# Substitutions in an antibody Fv modelled against a Blautia DUF3343 protein

Target, a DUF3343 domain-containing protein from Blautia (possibly a single domain of it): MREKNLTVIITFVSTTQAMAMESRGKKTGFEGRIIPVPREISASCGLAWKCGGQNQDTVEKYLSEEDLEYEGIYQILM

Starting antibody Fv: VH: DVQLQESGPSLVKPSQTLSLTCSVTGDASRIRLFSWIRKFPGNRLEYMGYVLNTGYTYYNPSLKSRISITRDTSKNQYYLDLNSVTTEDTATYYCANGVSAYWGQGTLVTVSA VL: DIVLTQSPATLSVTPGNSVSLSCRASQSVLPFLHWYQQKSHESPRLLIKFIKVLLSGIPSRFSGSGSGTDFTLSINSVETEDFGMYFCQQSFSSNATFGGGTKLEIK

Backbone model:
Amino acid sequence: MREKNLTVIITFVSTTQAMAMESRGKKTGFEGRIIPVPREISASCGLAWKCGGQNQDTVEKYLSEEDLEYEGIYQILM
Amino acid sequence: DVQLQESGPSLVKPSQTLSLTCSVTGDASRIRLFSWIRKFPGNRLEYMGYVLNTGYTYYNPSLKSRISITRDTSKNQYYLDLNSVTTEDTATYYCANGVSAYWGQGTLVTVSA
Amino acid sequence: DIVLTQSPATLSVTPGNSVSLSCRASQSVLPFLHWYQQKSHESPRLLIKFIKVLLSGIPSRFSGSGSGTDFTLSINSVETEDFGMYFCQQSFSSNATFGGGTKLEIK
């Protein structure tokens, strides 16, 4: 059985926000990638950002410092 | 644009509480993480702590029993309280937004009997 | 706490020459390593964030690089306005510690 890790997930109000996150993450080297919103968070077919292992404090500081808009921040075992 | 300005006393006696205010002007909605940093004589910078727009606070462990960072979002003001000061707390105090492109001008606080 | 060690403590340079300033972290902080300049009687000025991202308005003679725990700020062809203190900062941890600084001075 694969071990699950507590992972920080960022959700977005719009595709524009998701693309801004992806563009800024690539530019700054912030580890992570776009994924479909996990079912644990929403049944809808939206986009989310899966962080690469940063804790929530680090993620929140990053979003504030880069002035990135988002809907929510979640921690999920995956 | 966002502008930050520190205010408060420039002289505090030992054992008293140092209280500073940071006033934010311009687009205050851009403040989602707010920090206090101080610079000691000899050019050493110390990160003191932060408050998030959610209300969550973090304090440097070396200051944890003495420090409080609070906010009044209706006034766009952020506050530093540092209890039981000694002469070793003499420093220039800065407020800043995150990893900071936005710093206040700094205010020198001297702790002296 | 994550310790950042900057070297050298003082760097004397003739304008027009190039320099490299070192910051070594006690553990990996990638990519959360930032560089500031502070001139006398001024607030710190953010030059570079996330190792290599140059802030708007900062001259292109400034650049950053690094991997693992070793980070470098490079200034190509130093100008007289570049003299002052330089600090690295990590924001990987909640205690966003600074290095001890490098003073860049005229030779």

The site comprised target helix residues Lys27, Thr28, Asp57, Thr58, Glu60, Lys61, Tyr62, Ser64, Glu65 and Glu66, with loop residues Gly29, Phe30, Gln54, Asp67 and Glu69. Initially, the heavy chain lay along the largely acidic stretch from target Asp57 to Asp67. The light chain covered target Lys27 to Phe30 and Tyr62, and both chains touched target Lys61.

All structures and binding changes were computed from modelled interfaces, not measured. Each variant was made from, and compared with, the best design so far, termed the baseline. Binder residues are labelled heavy or light and numbered sequentially along each chain, not by an antibody scheme.

## Variant 1

In our computational screen, heavy leucine 52 to tyrosine was predicted to leave binding essentially unchanged. This CDR-H2 position packed against target Glu60 with either side chain, so the ring apparently added little. Backbone hydrogen bonds from heavy Leu33 to target Ser64 and from light Ser91 to target Lys61 were lost. The baseline was retained.

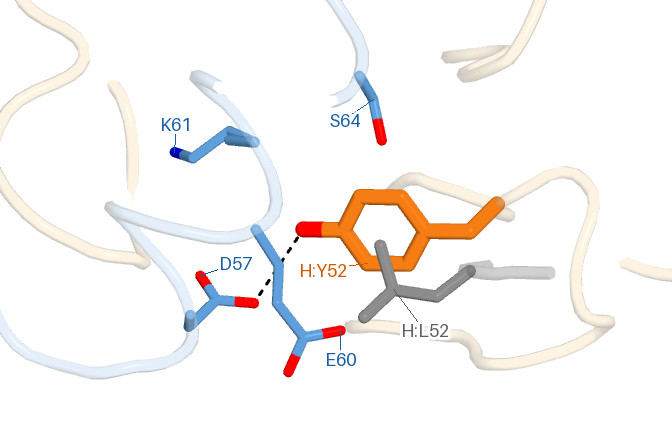
Heavy leucine 52 to tyrosine near target Asp57, Glu60, Lys61 and Ser64, with the old side chain gray, the new one orange and target residues blue. Dashes in these pictures mark polar contacts in a single prediction; some don't hold up in repeat predictions, and the text doesn't count them.

## Variant 2

The light alanine 96 to aspartate variant was a better predicted binder than the baseline. Ala96, in CDR-L3, had made no stable target contact, whereas aspartate formed a salt bridge with target Lys61. Heavy Tyr56 also gained a hydrogen bond to target Asp57. The new charge pair probably outweighed the loss of backbone hydrogen bonds, including those from light Ser91 and Ser93 to the same lysine. This variant became the baseline.

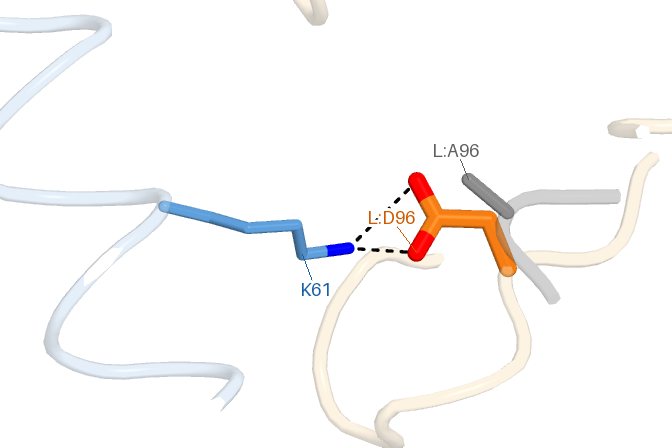
Light alanine 96 to aspartate, shown with target Lys61.

## Variant 3

Introducing heavy tyrosine 56 to phenylalanine left predicted affinity about the same. Without its hydroxyl, this CDR-H2 residue lost the hydrogen bond to target Asp57 and only grazed it, suggesting that the bond contributed little. The substitution was not kept.

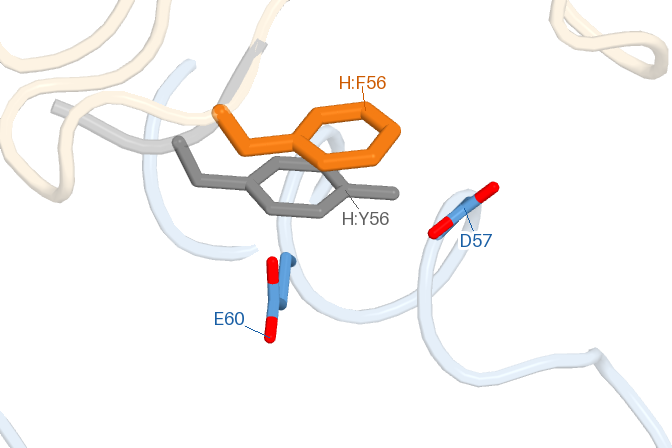
Heavy tyrosine 56 to phenylalanine, shown with target Asp57 and Glu60.

## Variant 4

Heavy arginine 30 to histidine, together with light proline 31 to tyrosine, was predicted to weaken binding greatly. In the baseline, heavy Arg30 (CDR-H1) only brushed target Asp67, while light Pro31 (CDR-L1) rested against target Thr28 and Gly29. The variant could not be placed reliably on the target and was discarded. A bulky ring replacing proline may have disturbed the loop or its fit, but neither substitution was tested alone.

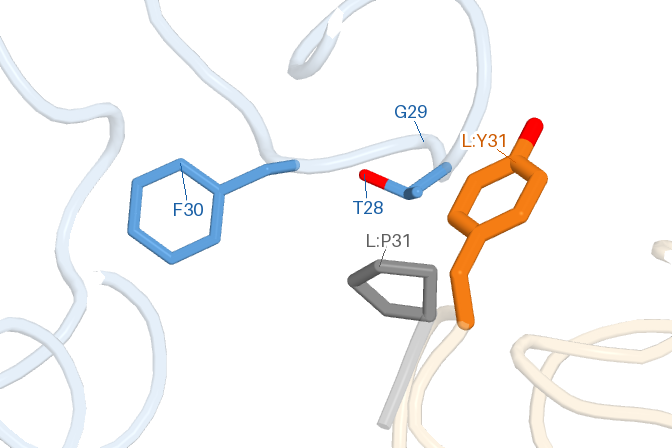
Light proline 31 to tyrosine, shown with target Thr28, Gly29 and Phe30.

## Variant 5

The variant combining heavy glycine 98 to aspartate with light aspartate 96 to glutamate was a far worse predicted binder and was dropped. Light Glu96 preserved the salt bridge to target Lys61. Heavy Asp98, in CDR-H3, made marginal contact with target Ser64 and Glu65, and neighbouring heavy Val99 lost its backbone hydrogen bond to that glutamate. Charge repulsion or the loss of glycine's flexibility could account for this, although the longer light Glu96 may also have contributed.

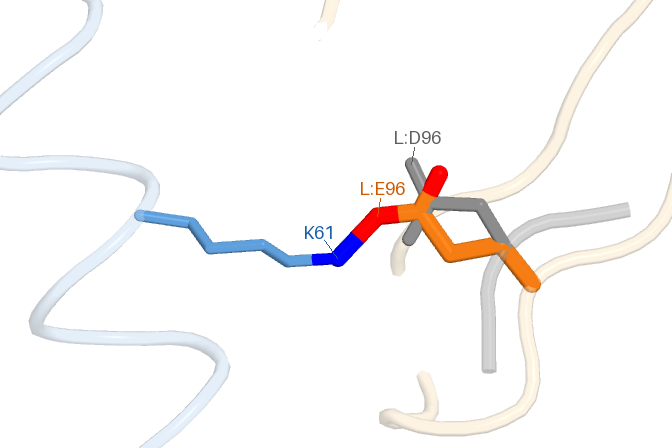
Light aspartate 96 to glutamate, shown with target Lys61.

## Variant 6

Introducing heavy leucine 52 to phenylalanine and heavy tyrosine 56 to phenylalanine left modelled affinity roughly unchanged. Heavy Phe52 extended its packing from target Glu60 to Asp57 and Lys61. Heavy Phe56 again lost the hydrogen bond to target Asp57, while heavy Tyr50 gained one. Broader aromatic contact with these charged residues brought no evident benefit, and the baseline stood.

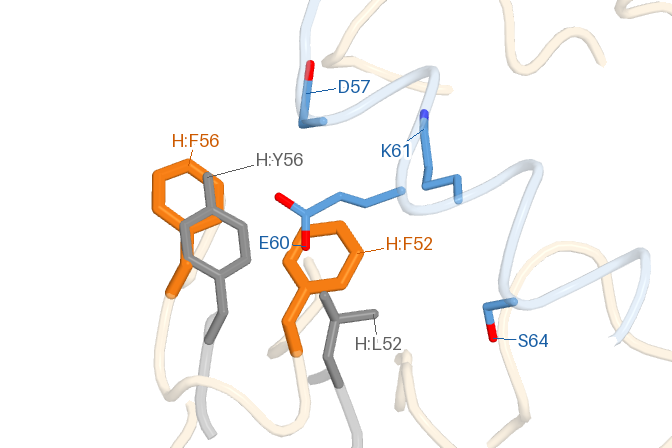
Heavy leucine 52 and tyrosine 56, each changed to phenylalanine, with target Asp57, Glu60, Lys61 and Ser64.

## Variant 7

In the screen, heavy leucine 33 to arginine with light phenylalanine 50 to threonine was predicted to weaken binding severely. Heavy Leu33 (CDR-H1) had packed against target Lys61 and Ser64, and light Phe50 (CDR-L2) against target Thr28, Tyr62 and Glu66. No reliable bound arrangement emerged, and the pair was rejected. Arginine might repel target Lys61, and threonine would cover less surface than a ring, but these effects could not be separated.

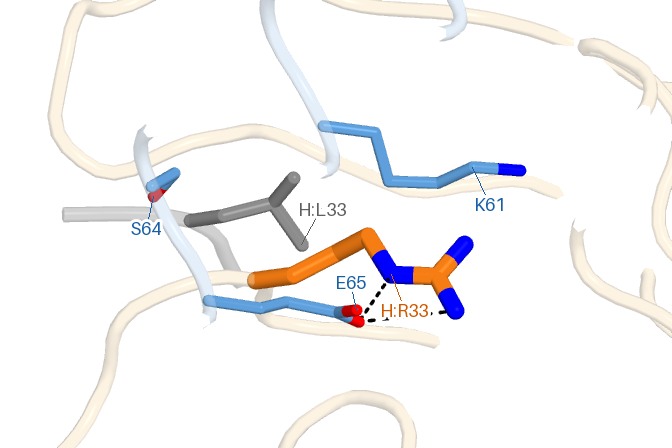
Heavy leucine 33 to arginine, shown with target Lys61, Ser64 and Glu65.

## Variant 8

The variant with heavy arginine 32 to leucine and heavy tyrosine 50 to histidine was a worse predicted binder. In the baseline, heavy Arg32 (CDR-H1) formed salt bridges with target Asp67 and Glu69 and hydrogen bonds to the backbone of target Leu63 and Leu68. Leucine kept only the packing against target Ser64 and Asp67. Heavy His50 (CDR-H2) maintained packing with target Lys61 and added a hydrogen bond to target Asp57. Removing the positive charge was a plausible, though not isolated, cause. Neither substitution was kept.

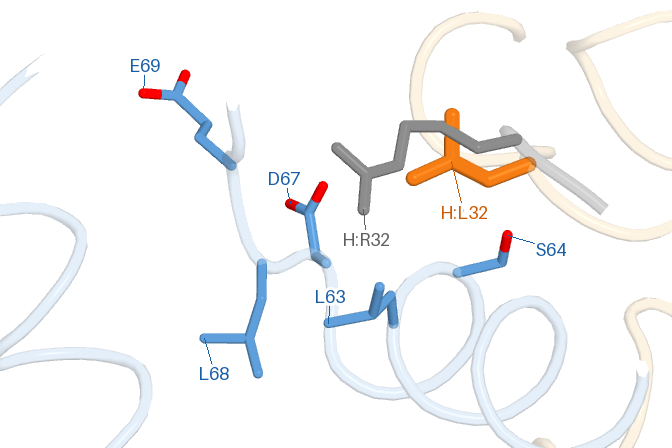
Heavy arginine 32 to leucine, shown with target Leu63, Ser64, Asp67, Leu68 and Glu69.

## Variant 9

Introducing light aspartate 96 to glutamine decreased predicted affinity. The neutral amide scarcely reached target Lys61, and light Ser94 lost its hydrogen bond to target Asp57. Light Ser91 and Ser93 regained their backbone hydrogen bonds to the lysine, but these apparently did not replace the salt bridge. Aspartate was retained.

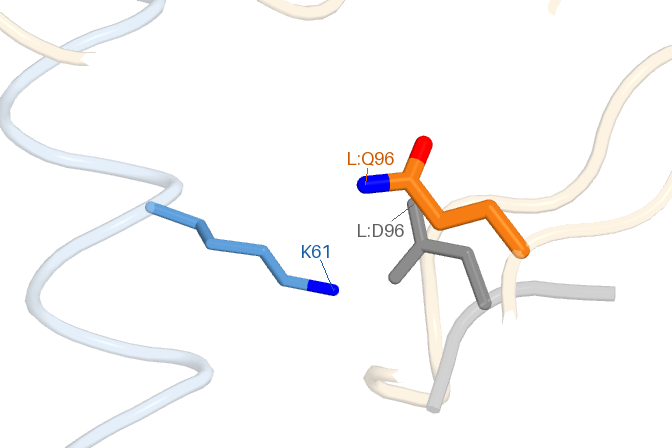
Light aspartate 96 to glutamine, shown with target Lys61.

## Variant 10

Light phenylalanine 92 to histidine was predicted to leave binding much as it was. This CDR-L3 residue hydrogen-bonded to target Thr58 through its backbone in both designs, which probably explained the tolerance. The baseline did not change.

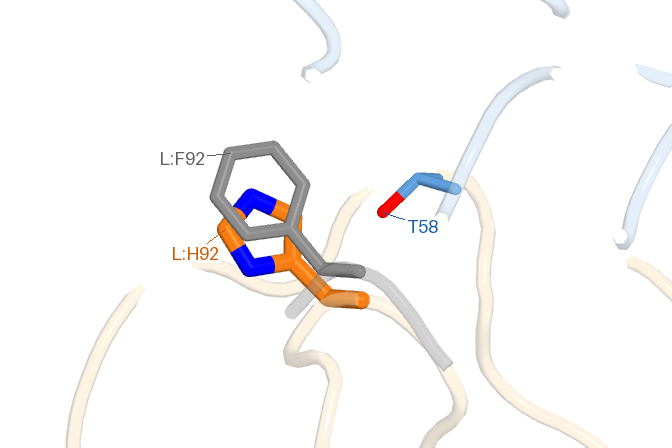
Light phenylalanine 92 to histidine, shown with target Thr58.

## Variant 11

The light aspartate 96 to asparagine variant was a worse predicted binder and was set aside. Asparagine, nearly identical in shape but uncharged, made a hydrogen bond to target Lys61 in place of the salt bridge. Together with the alanine and glutamine results, this pointed to negative charge as the useful property here.

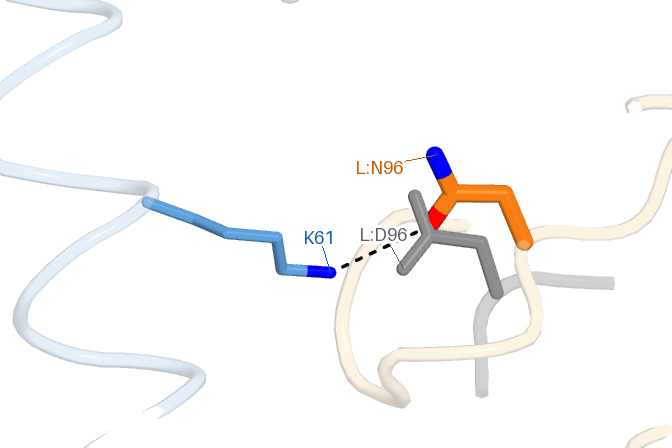
Light aspartate 96 to asparagine, shown with target Lys61.

## Variant 12

Introducing heavy arginine 32 to serine with light phenylalanine 50 to threonine sharply decreased predicted affinity. The pair removed both the charge facing target Asp67 and Glu69 and the ring against target Thr28, Tyr62 and Glu66. The complex could not be modelled with confidence, and the variant was discarded. Light Thr50 was shared with variant 7, which cast suspicion on it without establishing its individual effect.

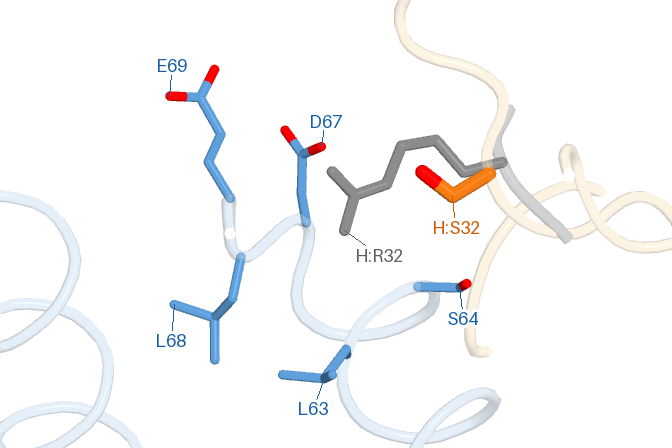
Heavy arginine 32 to serine, shown with target Leu63, Ser64, Asp67, Leu68 and Glu69.

## Variant 13

In the screen, heavy arginine 32 to lysine with heavy alanine 101 to glycine was predicted to strengthen binding. Lysine kept the salt bridge to target Asp67 and the packing against Ser64, but lost the bridge to target Glu69 and the hydrogen bonds to the target backbone. Heavy Leu33 gained packing against target Glu65. Heavy position 101, in CDR-H3, had no stable target contact before or after.

The contacts did not readily explain the gain, and neither substitution could be credited alone. Unlike leucine and serine, however, lysine preserved the positive charge. Both substitutions entered the baseline.

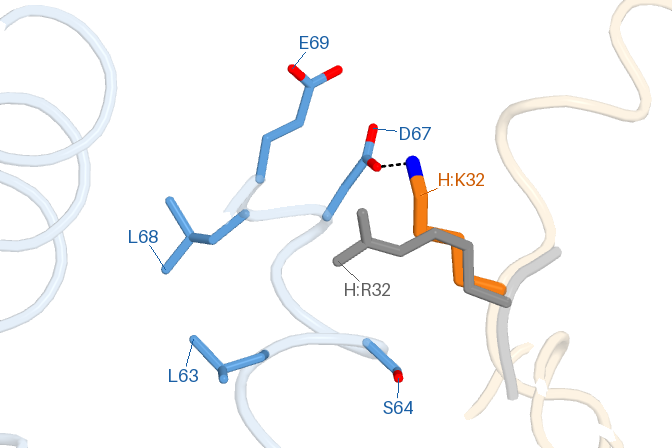
Heavy arginine 32 to lysine, shown with target Leu63, Ser64, Asp67, Leu68 and Glu69.

## Variant 14

The heavy leucine 33 to tyrosine variant was a worse predicted binder. Leucine had packed against target Lys61, Ser64 and Glu65. Tyrosine kept the packing with the lysine and glutamate, but met the serine through a backbone hydrogen bond instead. The larger ring may have fitted less well, although the contacts showed no clear cause. Leucine was retained.

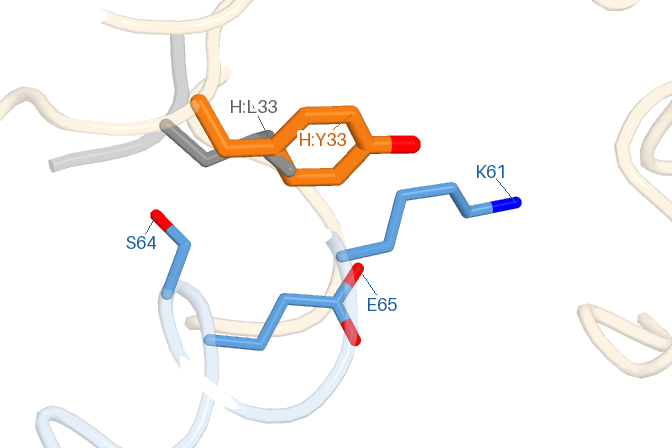
Heavy leucine 33 to tyrosine, shown with target Lys61, Ser64 and Glu65.

## Variant 15

Introducing heavy leucine 52 to tyrosine with light proline 31 to valine left computed affinity about level. Where heavy Leu52 had made only glancing contact, tyrosine packed against target Glu60, Lys61 and Ser64 and hydrogen-bonded to the lysine's backbone. Light Val31 kept contact with target Gly29 but lost Thr28. The changes may have offset each other, though earlier rings at heavy position 52 had also brought no benefit. Neither was adopted.

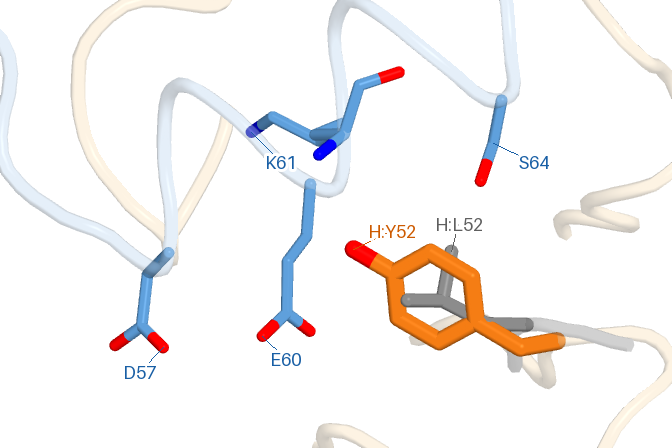
Heavy leucine 52 to tyrosine, shown with target Asp57, Glu60, Lys61 and Ser64.

## Variant 16

Heavy tyrosine 56 to lysine, together with light phenylalanine 92 to leucine, was predicted to strengthen binding. Heavy Lys56 replaced a hydrogen bond to target Asp57 with salt bridges to Asp57 and Glu60, about a helical turn apart. Light Leu92 preserved the backbone hydrogen bond to target Thr58, and light Ser93 regained its own to target Lys61. The new charge pairing was the likelier explanation, but it was not tested alone. Both substitutions were carried forward.

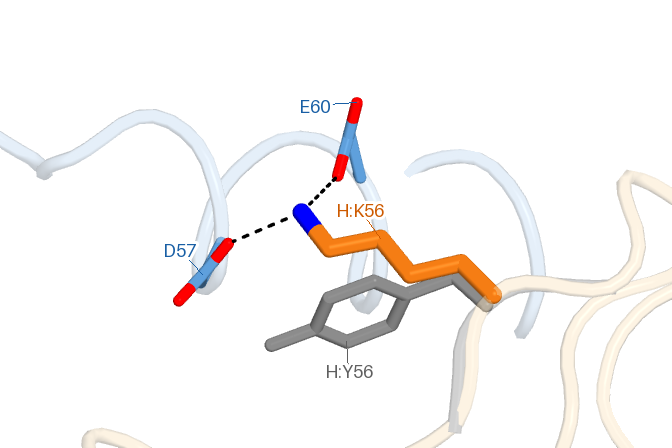
Heavy tyrosine 56 to lysine, shown with target Asp57 and Glu60.

## Final design and preferences of the target

Variant 16 was the best design overall: VH: DVQLQESGPSLVKPSQTLSLTCSVTGDASRIKLFSWIRKFPGNRLEYMGYVLNTGKTYYNPSLKSRISITRDTSKNQYYLDLNSVTTEDTATYYCANGVSGYWGQGTLVTVSA VL: DIVLTQSPATLSVTPGNSVSLSCRASQSVLPFLHWYQQKSHESPRLLIKFIKVLLSGIPSRFSGSGSGTDFTLSINSVETEDFGMYFCQQSLSSNDTFGGGTKLEIK

It differed from the start by heavy Lys32, Lys56 and Gly101 and light Leu92 and Asp96. It had a confidently modelled interface and was predicted to bind far better than the starting Fv.

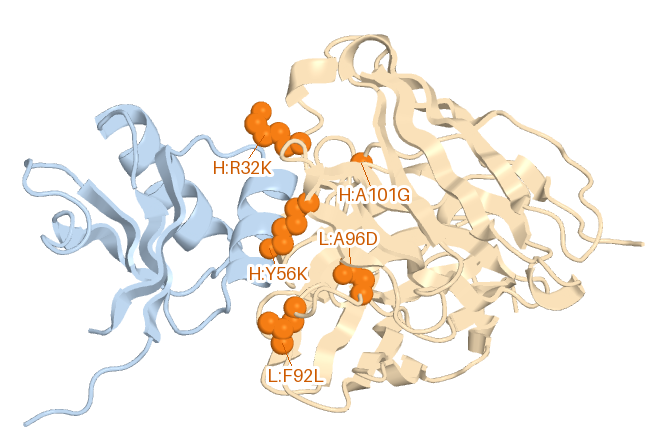
The final complex, with the target pale blue, the binder pale orange and side chains that differ from the start as orange spheres.

The predictions favored matching the site's charges. The clearest case was aspartate at light 96 opposite target Lys61. The best design also placed lysine at heavy 56 against target Asp57 and Glu60, and at heavy 32 against target Asp67 and, in the final model, Glu69. Light Lys49 paired with target Glu66.

Around these charges, the predictions favored keeping leucine at heavy 33 against target Lys61, Ser64 and Glu65, and probably phenylalanine at light 50 against target Thr28, Tyr62 and Glu66. Heavy Tyr50 and Val99 and light Pro31, Phe32 and Val53 supplied further packing. Heavy 52 and light 92 tolerated different side chains.

The predictions argued against neutral residues at light 96 and tyrosine at heavy 33. On the weaker evidence of paired substitutions, they also disfavored removing the charge at heavy 32, shrinking light 50, and placing tyrosine at light 31, arginine at heavy 33 or an acid at heavy 98 beside target Glu65.